The target was the UPF0225 protein YchJ from Nitrosophilus labii, taken as this sequence: MAPDALTLMKSRYCAYATGKVHYIIKTTHPDNSDYTEDTKRWKEDIALFCKNTDFLKLTVLQFIDGKEEAYVTFSAILSSGELKEKSRFLKKDGKWLYVDGEFN

The starting binder was a nanobody, numbered sequentially along its chain: QVQLQESGGGLVQAGGSLRLSCAASGSSISGKRAGWYRQAPGKQREFVAISIGQFLVYAGSVKGRFTISRDNAKNTVYLQMNSLEPEDTAVYYCNVRVGGQDYWGQGTQVTVSA

Predicted starting complex, target first:
Amino acid sequence: MAPDALTLMKSRYCAYATGKVHYIIKTTHPDNSDYTEDTKRWKEDIALFCKNTDFLKLTVLQFIDGKEEAYVTFSAILSSGELKEKSRFLKKDGKWLYVDGEFN
Amino acid sequence: QVQLQESGGGLVQAGGSLRLSCAASGSSISGKRAGWYRQAPGKQREFVAISIGQFLVYAGSVKGRFTISRDNAKNTVYLQMNSLEPEDTAVYYCNVRVGGQDYWGQGTQVTVSA
């Protein structure tokens, strides 16, 4: 269980980089638009992404902590290009979970 | 009920560029998995580029040359194809997943001459 949203974000980055598909699903908030109880296709999409993407560099640009809601802005250099995201995290039942992001 | 219409294919010389468009109707593509696949004569259909949530996924053969994008206001998915090679010759298909169901366009022919 990650102690804060920044730690969670970094762990999810590592999970993507190493193909830990179950960890991504486990750490995703039910309010995420990809969330589904029938996870078969969701797992397949994550696996396809992990298989076809190299994760080259992660730079954390900002961390806005909070008790129940937090934000992490980062830049990731992927083989597919640069991903800039402001990620939103919510605490649910004492656990930080990824909800959604703004991509600019 | 989702309908997809591809456009922008054609004949182009190697090294050239094309931009494919896929206009969707019957459902919003905002937040939906959408992508491009292609099928060359005598080969199986293969993925080219897919947009899944915040992620873009490219086949190894097109990385750095092709870019998928979308315009949610126009309900349209794009594929910018640069530095085209004869091996890129294929029928290109748009795909959108809505409610767990995959929808496909009719395809647009891309032919790259040496």
């Amino acid at each position: 269980m990650a102690p804060d949203a920044l730690t969670l974000m970094k762990s999810r980055y590592c999970a993507y980089a190493t193909g830990k598909v179950h960890y991504i699903i486990k750490t995703t908030h039910p309010d995420n638009s990809d969330y589904t109880e029938d996870t078969k296709r969701w797992k397949e999409d994550i696996a396809l992404f992990c298989k076809n993407t190299d994760f080259l560099k992660l730079t954390v640009l900002q961390f806005i902590d909070g008790k129940e809601e937090a934000y992490v802005t980062f830049s990731a250099i992927l083989s597919s290009g640069e991903l800039k995201e402001k990620s939103r995290f919510l605490k649910k039942d004492g656990k930080w979970l990824y909800v959604d992001g703004e991509f600019n | 009920q989702v309908q997809l219409q591809e456009s922008g294919g054609g004949l182009v010389q190697a090294g050239g560029s094309l931009r494919l468009s896929c206009a969707a109707s019957g459902s919003s593509i905002s937040g939906k998995r959408a992508g491009w696949y292609r099928q060359a004569p005598g080969k199986q259909r293969e993925f080219v580029a897919i947009s899944i949530g915040q992620f873009l996924v490219y086949a190894g053969s097109v990385k750095g040359r092709f870019t998928i994008s979308r315009d949610n206001a126009k309900n349209t998915v794009y594929l910018q194809m640069n530095s085209l090679e004869p091996e890129d010759t294929a029928v290109y298909y748009c795909n959108v997943r809505v409610g767990g169901q995959d929808y496909w366009g009719q395809g647009t022919q891309v032919t790259v001459s040496a």

All structures and binding outcomes described here were predicted by computation, and none came from an assay.

The replacement Phe55Leu, in CDR2, lowered the binder's predicted affinity relative to the starting design, which served as the initial reference. Phe55 had packed against Tyr16, Phe49 and Leu83 of the target, whereas the mutant could not be placed on the target with confidence. Leucine is also hydrophobic, so this partly aromatic patch probably suited the larger, flat surface of a ring.

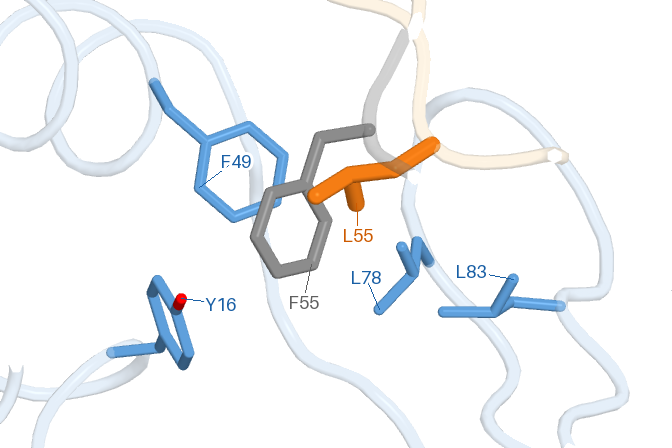
Phe55Leu is shown with the old side chain in gray, the new one in orange and target residues Tyr16, Phe49, Leu78 and Leu83 in blue. Throughout, dashed lines are the polar contacts of just the one model drawn; the description keeps to bonds found in a majority of the models.

Introducing Asp102Glu into CDR3 left the predicted affinity about the same, and the reference was retained. Asp102 had formed a salt bridge with Arg41 of the target, which the longer glutamate only grazed. The contacts did not explain why this cost so little, although the conserved negative charge may still have attracted the arginine.

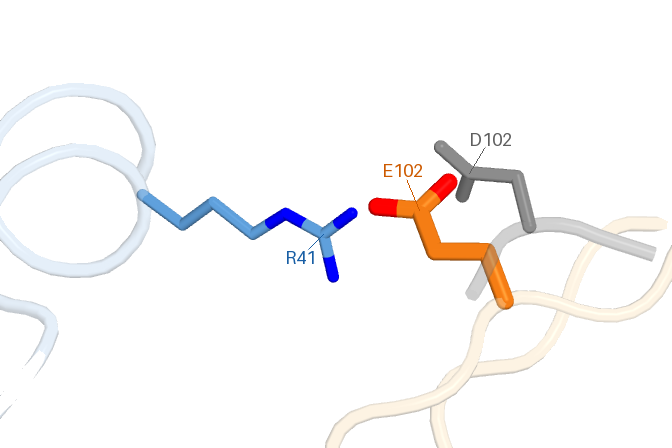
Asp102Glu is shown beside Arg41 of the target.

Ile52Val, in CDR2, was predicted to make the nanobody bind worse than the reference. Ile52 had rested against Asp45, a helical residue of the target, and no reliable binding geometry emerged with valine. Valine keeps the branching of isoleucine but is one carbon smaller, which suggested that reach toward the helix mattered here.

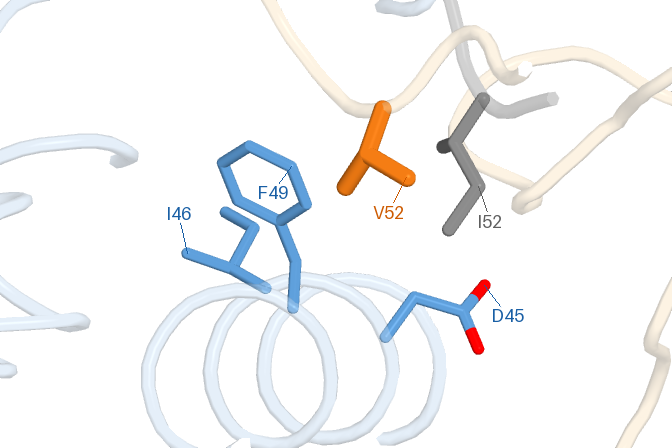
Ile52Val is shown with target residues Asp45, Ile46 and Phe49.

The Leu56Gln mutant's modelled engagement with the target likely weakened. In the reference, Leu56 of CDR2 only brushed the target's Phe49 and Ser80, yet with glutamine the arrangement of the complex became uncertain. Such light contacts did not account for the loss; the leucine may instead have helped to support its own loop.

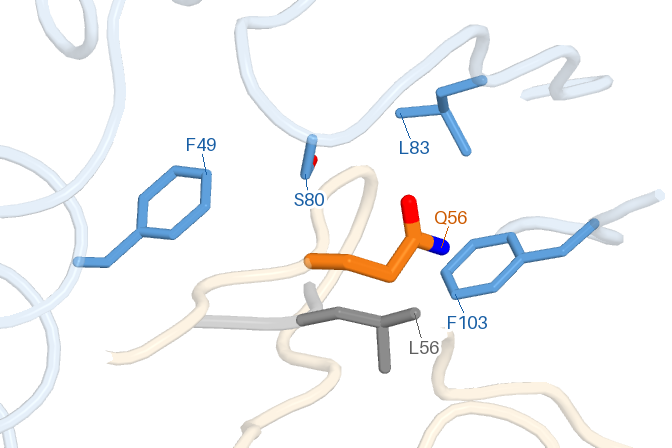
Leu56Gln is shown near target residues Phe49, Ser80, Leu83 and Phe103.

The Ile52Pro mutant was predicted to bind the target less strongly than the reference. Isoleucine had lain against the target's Asp45, but proline gave no dependable model of the complex. Proline has little reach, restricts the backbone and lacks an amide hydrogen, so it could have both removed packing and distorted CDR2.

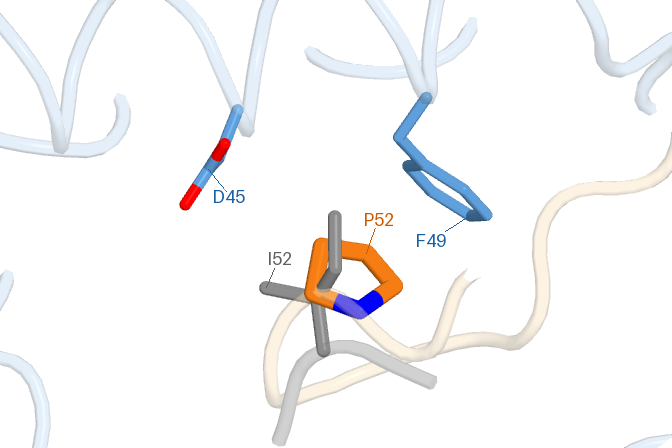
Ile52Pro is laid onto the earlier design's pose, with target residues Asp45 and Phe49.

Carrying Ile52Gln, the binder formed a weaker predicted interaction than the reference did. The packing of isoleucine on the target's Asp45 gave way to a poorly defined binding mode. Glutamine has length and could in principle donate a hydrogen bond to aspartate, so the result suggested that nonpolar surface was worth more at this position than a polar partner.

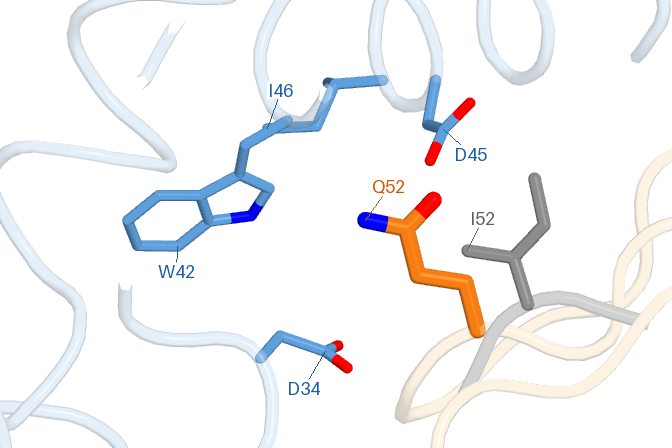
Ile52Gln is shown among target residues Asp34, Trp42, Asp45 and Ile46.

The replacement Gly100Gln, in CDR3, raised the predicted affinity, and this mutant became the reference. Both glycine and glutamine hydrogen-bonded through their backbone to Arg41 of the target, so no new contact explained the gain. One possibility was that glutamine, being less flexible than glycine, steadied the loop in a shape suited to that bond.

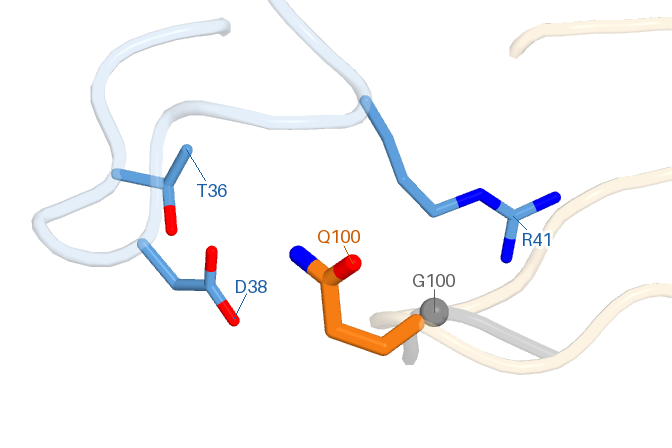
Gly100Gln is shown with target residues Thr36, Asp38 and Arg41.

Introducing Ile52Phe into the binder raised its computed affinity for the target, and the replacement was carried forward alongside Gln100. Phenylalanine kept the packing that isoleucine had made on the target's Asp45 and extended it to Phe49. The larger nonpolar ring probably covered more of the helical surface, while giving Phe49 an aromatic partner.

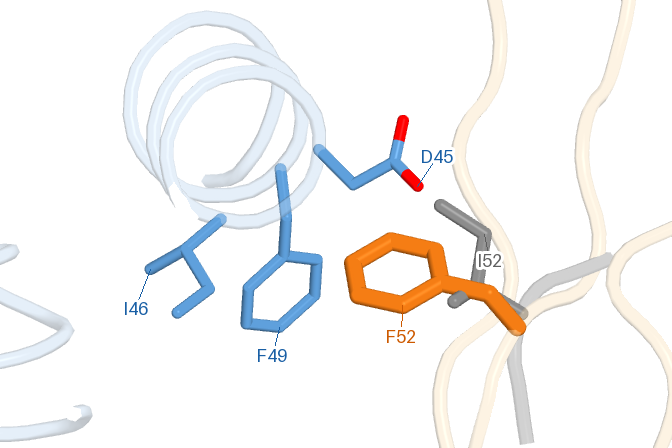
Ile52Phe is shown with target residues Asp45, Ile46 and Phe49.

Phe52Tyr was predicted to make the nanobody bind far worse than the new reference. Whereas phenylalanine had sat against Asp45 and Phe49 of the target, the tyrosine mutant had no trustworthy placement. The two side chains differ only by a hydroxyl group, which may have been too bulky for the site or buried without a hydrogen-bonding partner.

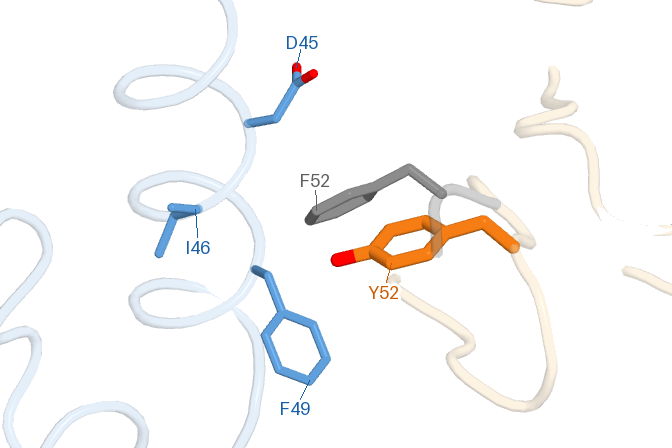
Phe52Tyr is shown with target residues Asp45, Ile46 and Phe49.

The Arg33Ser mutant's modelled engagement with the target likely diminished. Arg33, in CDR1, had both packed against the target's Asp45 and formed a salt bridge with it, while serine offered a hydrogen bond instead. Elsewhere, binder Val57 lost its packing on target Leu48, as did binder Tyr58 on target Ser80. The long, charged side chain therefore seemed to help seat the wider interface.

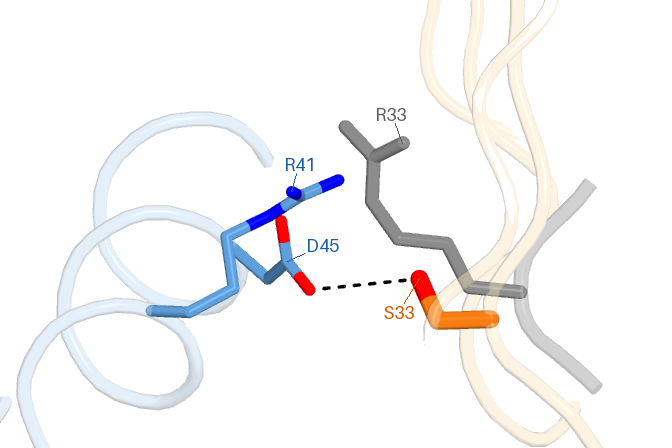
Arg33Ser is shown beside target residues Arg41 and Asp45.

The Arg33Asn mutant was predicted to bind far less strongly than the reference. Its position on the target was unresolved, leaving no clear substitute for the packing and salt bridge between arginine and the target's Asp45. Like serine, asparagine is short and neutral, and together the two mutants implied that polarity alone could not replace the reach and positive charge of arginine.

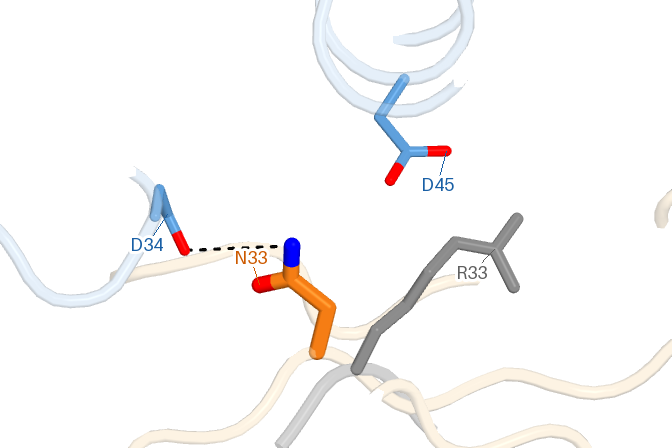
Arg33Asn is shown beside target residues Asp34 and Asp45.

Carrying Phe52Gln, the binder formed a predicted interaction far weaker than that of the reference. The ring that had covered the target's Asp45 and Phe49 was gone, and no convincing complex was obtained. Glutamine had now fared poorly in place of both isoleucine and phenylalanine, consistent with a preference for hydrophobic bulk at this CDR2 position.

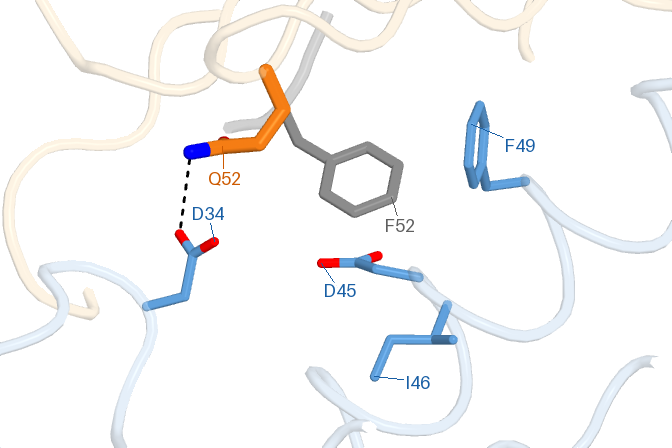
Phe52Gln is shown among target residues Asp34, Asp45, Ile46 and Phe49.

The replacement Gln100Gly, which restored the original CDR3 residue, lowered the predicted affinity. The backbone hydrogen bond to Arg41 of the target was present either way, so the contacts again offered no explanation. The reversion did indicate that the advantage of glutamine over glycine persisted with Phe52 in place, and Gln100 was kept.

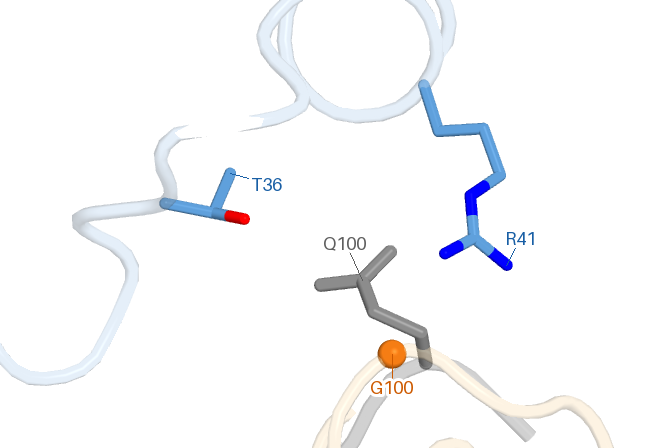
Gln100Gly is shown with target residues Thr36 and Arg41.

Introducing Leu56Ala into CDR2 greatly lowered the predicted affinity. Leucine had made only glancing contact with the target's Phe49 and Ser80, but trimming it to a methyl group left the binder without a well-defined orientation. Since both a polar and a small residue had done poorly here, the hydrophobic bulk of Leu56 may have served to position its neighbours, Phe55 and Val57.

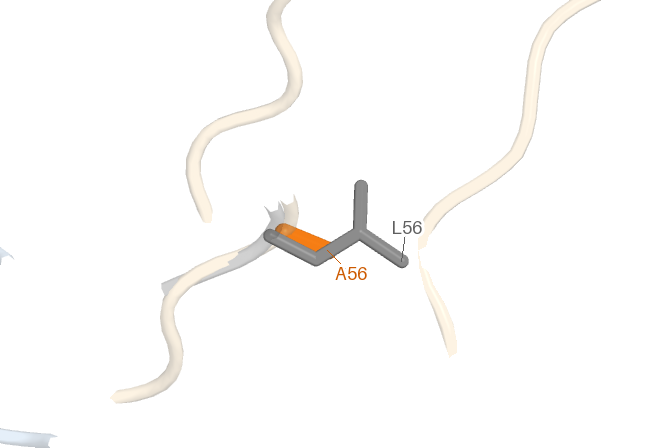
Leu56Ala is laid onto the earlier design's pose, with no target residue close enough to be drawn.

Val57Gly was predicted to make the nanobody bind far worse than the reference. Val57, in CDR2, had nestled against the target's helical residues Leu48, Phe49 and Asn52, and the glycine mutant could not be positioned reliably. Removing the side chain presumably left this largely nonpolar surface uncovered and may also have loosened the binder's backbone.

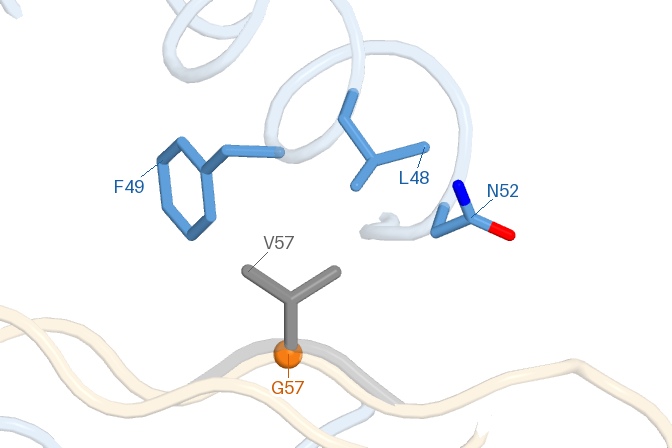
Val57Gly is laid onto the earlier design's pose, with target residues Leu48, Phe49 and Asn52.

The Gly53Ser mutant's modelled engagement with the target likely strengthened by a large margin, and it became the reference. Gly53, in CDR2, had scarcely reached Asp34 in a loop of the target, whereas serine formed a hydrogen bond with it. A small hydroxyl-bearing side chain suits a nearby carboxylate, and it probably added a polar anchor without crowding Phe52. Reduced backbone flexibility may also have contributed.

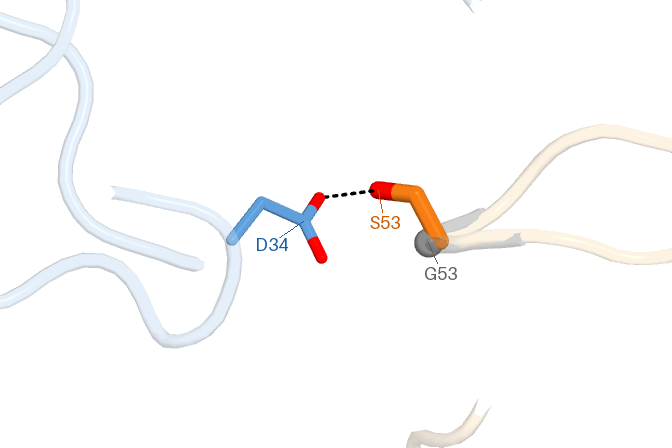
Gly53Ser is shown beside Asp34 of the target.

The Tyr58Leu mutant was predicted to bind far less strongly than this reference. Tyr58, in CDR2, had leaned on Ser80 in a target loop; leucine lost that contact and only skimmed the target's Asn52. The long, flat side chain of tyrosine apparently spanned a gap that leucine could not, although the roles of its ring and hydroxyl group were not separated.

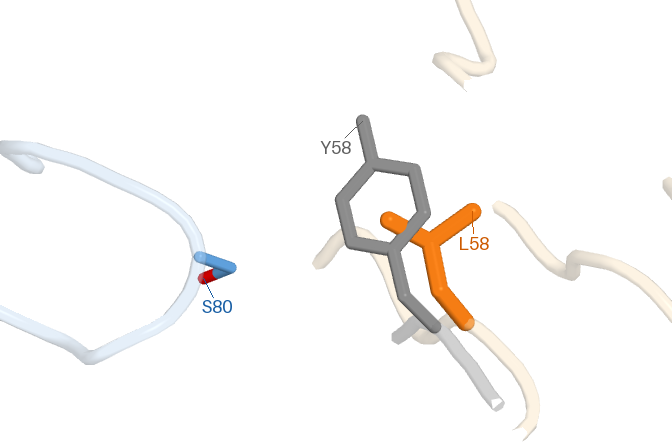
Tyr58Leu is shown beside Ser80 of the target.

Carrying Gln100Val, the binder formed a far weaker predicted interaction than the reference did. The backbone hydrogen bond to the target's Arg41 remained, so the contacts did not reveal the cause. Simply having a side chain at this position was evidently not enough. Valine is nonpolar and branches next to the backbone, and it may have suited the shape or exposure of CDR3 less well than glutamine.

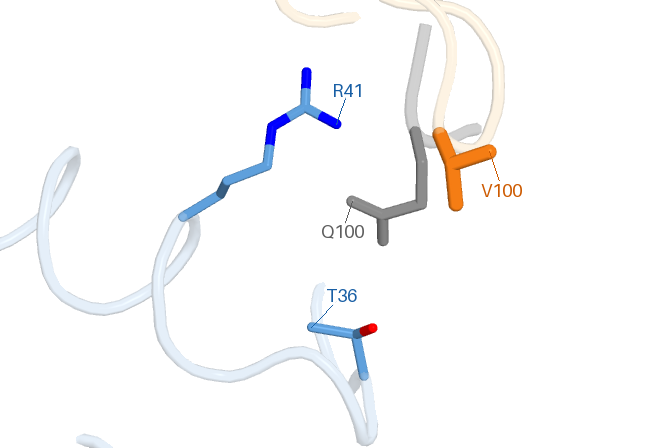
Gln100Val is shown with target residues Thr36 and Arg41.

The best design overall was Ile52Phe+Gly53Ser+Gly100Gln, which was predicted to bind far better than the starting nanobody and had a confidently modelled interface. Its sequence was: QVQLQESGGGLVQAGGSLRLSCAASGSSISGKRAGWYRQAPGKQREFVAISFSQFLVYAGSVKGRFTISRDNAKNTVYLQMNSLEPEDTAVYYCNVRVGQQDYWGQGTQVTVSA

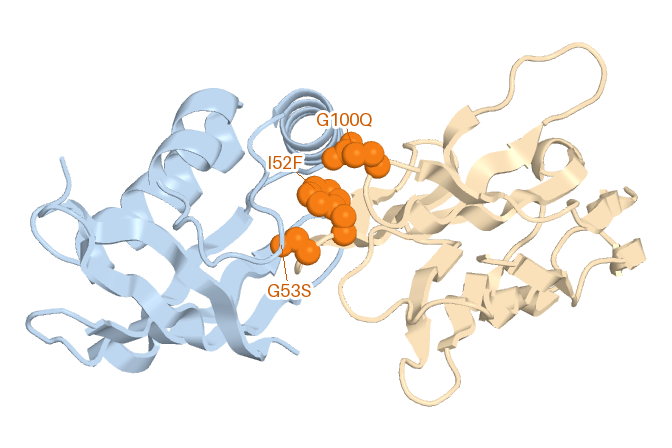
The whole final complex is shown with the target in pale blue, the binder in pale orange and the side chains of Ile52Phe+Gly53Ser+Gly100Gln as orange spheres.

Taken together, the predictions favored a binder whose CDR2 laid hydrophobic side chains around the target's Phe49. Phenylalanine was preferred at position 52, where it also met target Asp45, and at position 55, where it reached target Tyr16 and Leu83. Val57 extended this packing to the target's Leu48 and Asn52, Tyr58 reached the target's Ser80, and Leu56 appeared to need its nonpolar bulk despite little direct contact.

Around this core, the predictions favored a long, positive side chain at binder position 33 for the target's Asp45, a small hydrogen-bond donor at position 53 for its Asp34, and glutamine at position 100 beside its Arg41. Either acidic residue was tolerated at position 102. Other contacts in the final model were never varied, so their importance remained unknown. Binder Arg97 formed a salt bridge with target Asp45 while lying against the like-charged Arg41, and binder Gln54 hydrogen-bonded to Glu85 and Tyr98 on the target's strands. From the framework, Phe47 packed against target Leu48 and Lys63 hydrogen-bonded to the backbone of target Asn52.

The predictions disfavored smaller side chains at binder positions 55 to 58, glutamine at 56, short neutral residues at 33, and glycine or valine at 100. At position 52 they disfavored valine, proline, glutamine and even tyrosine, pointing to a site best filled by a large and entirely nonpolar side chain.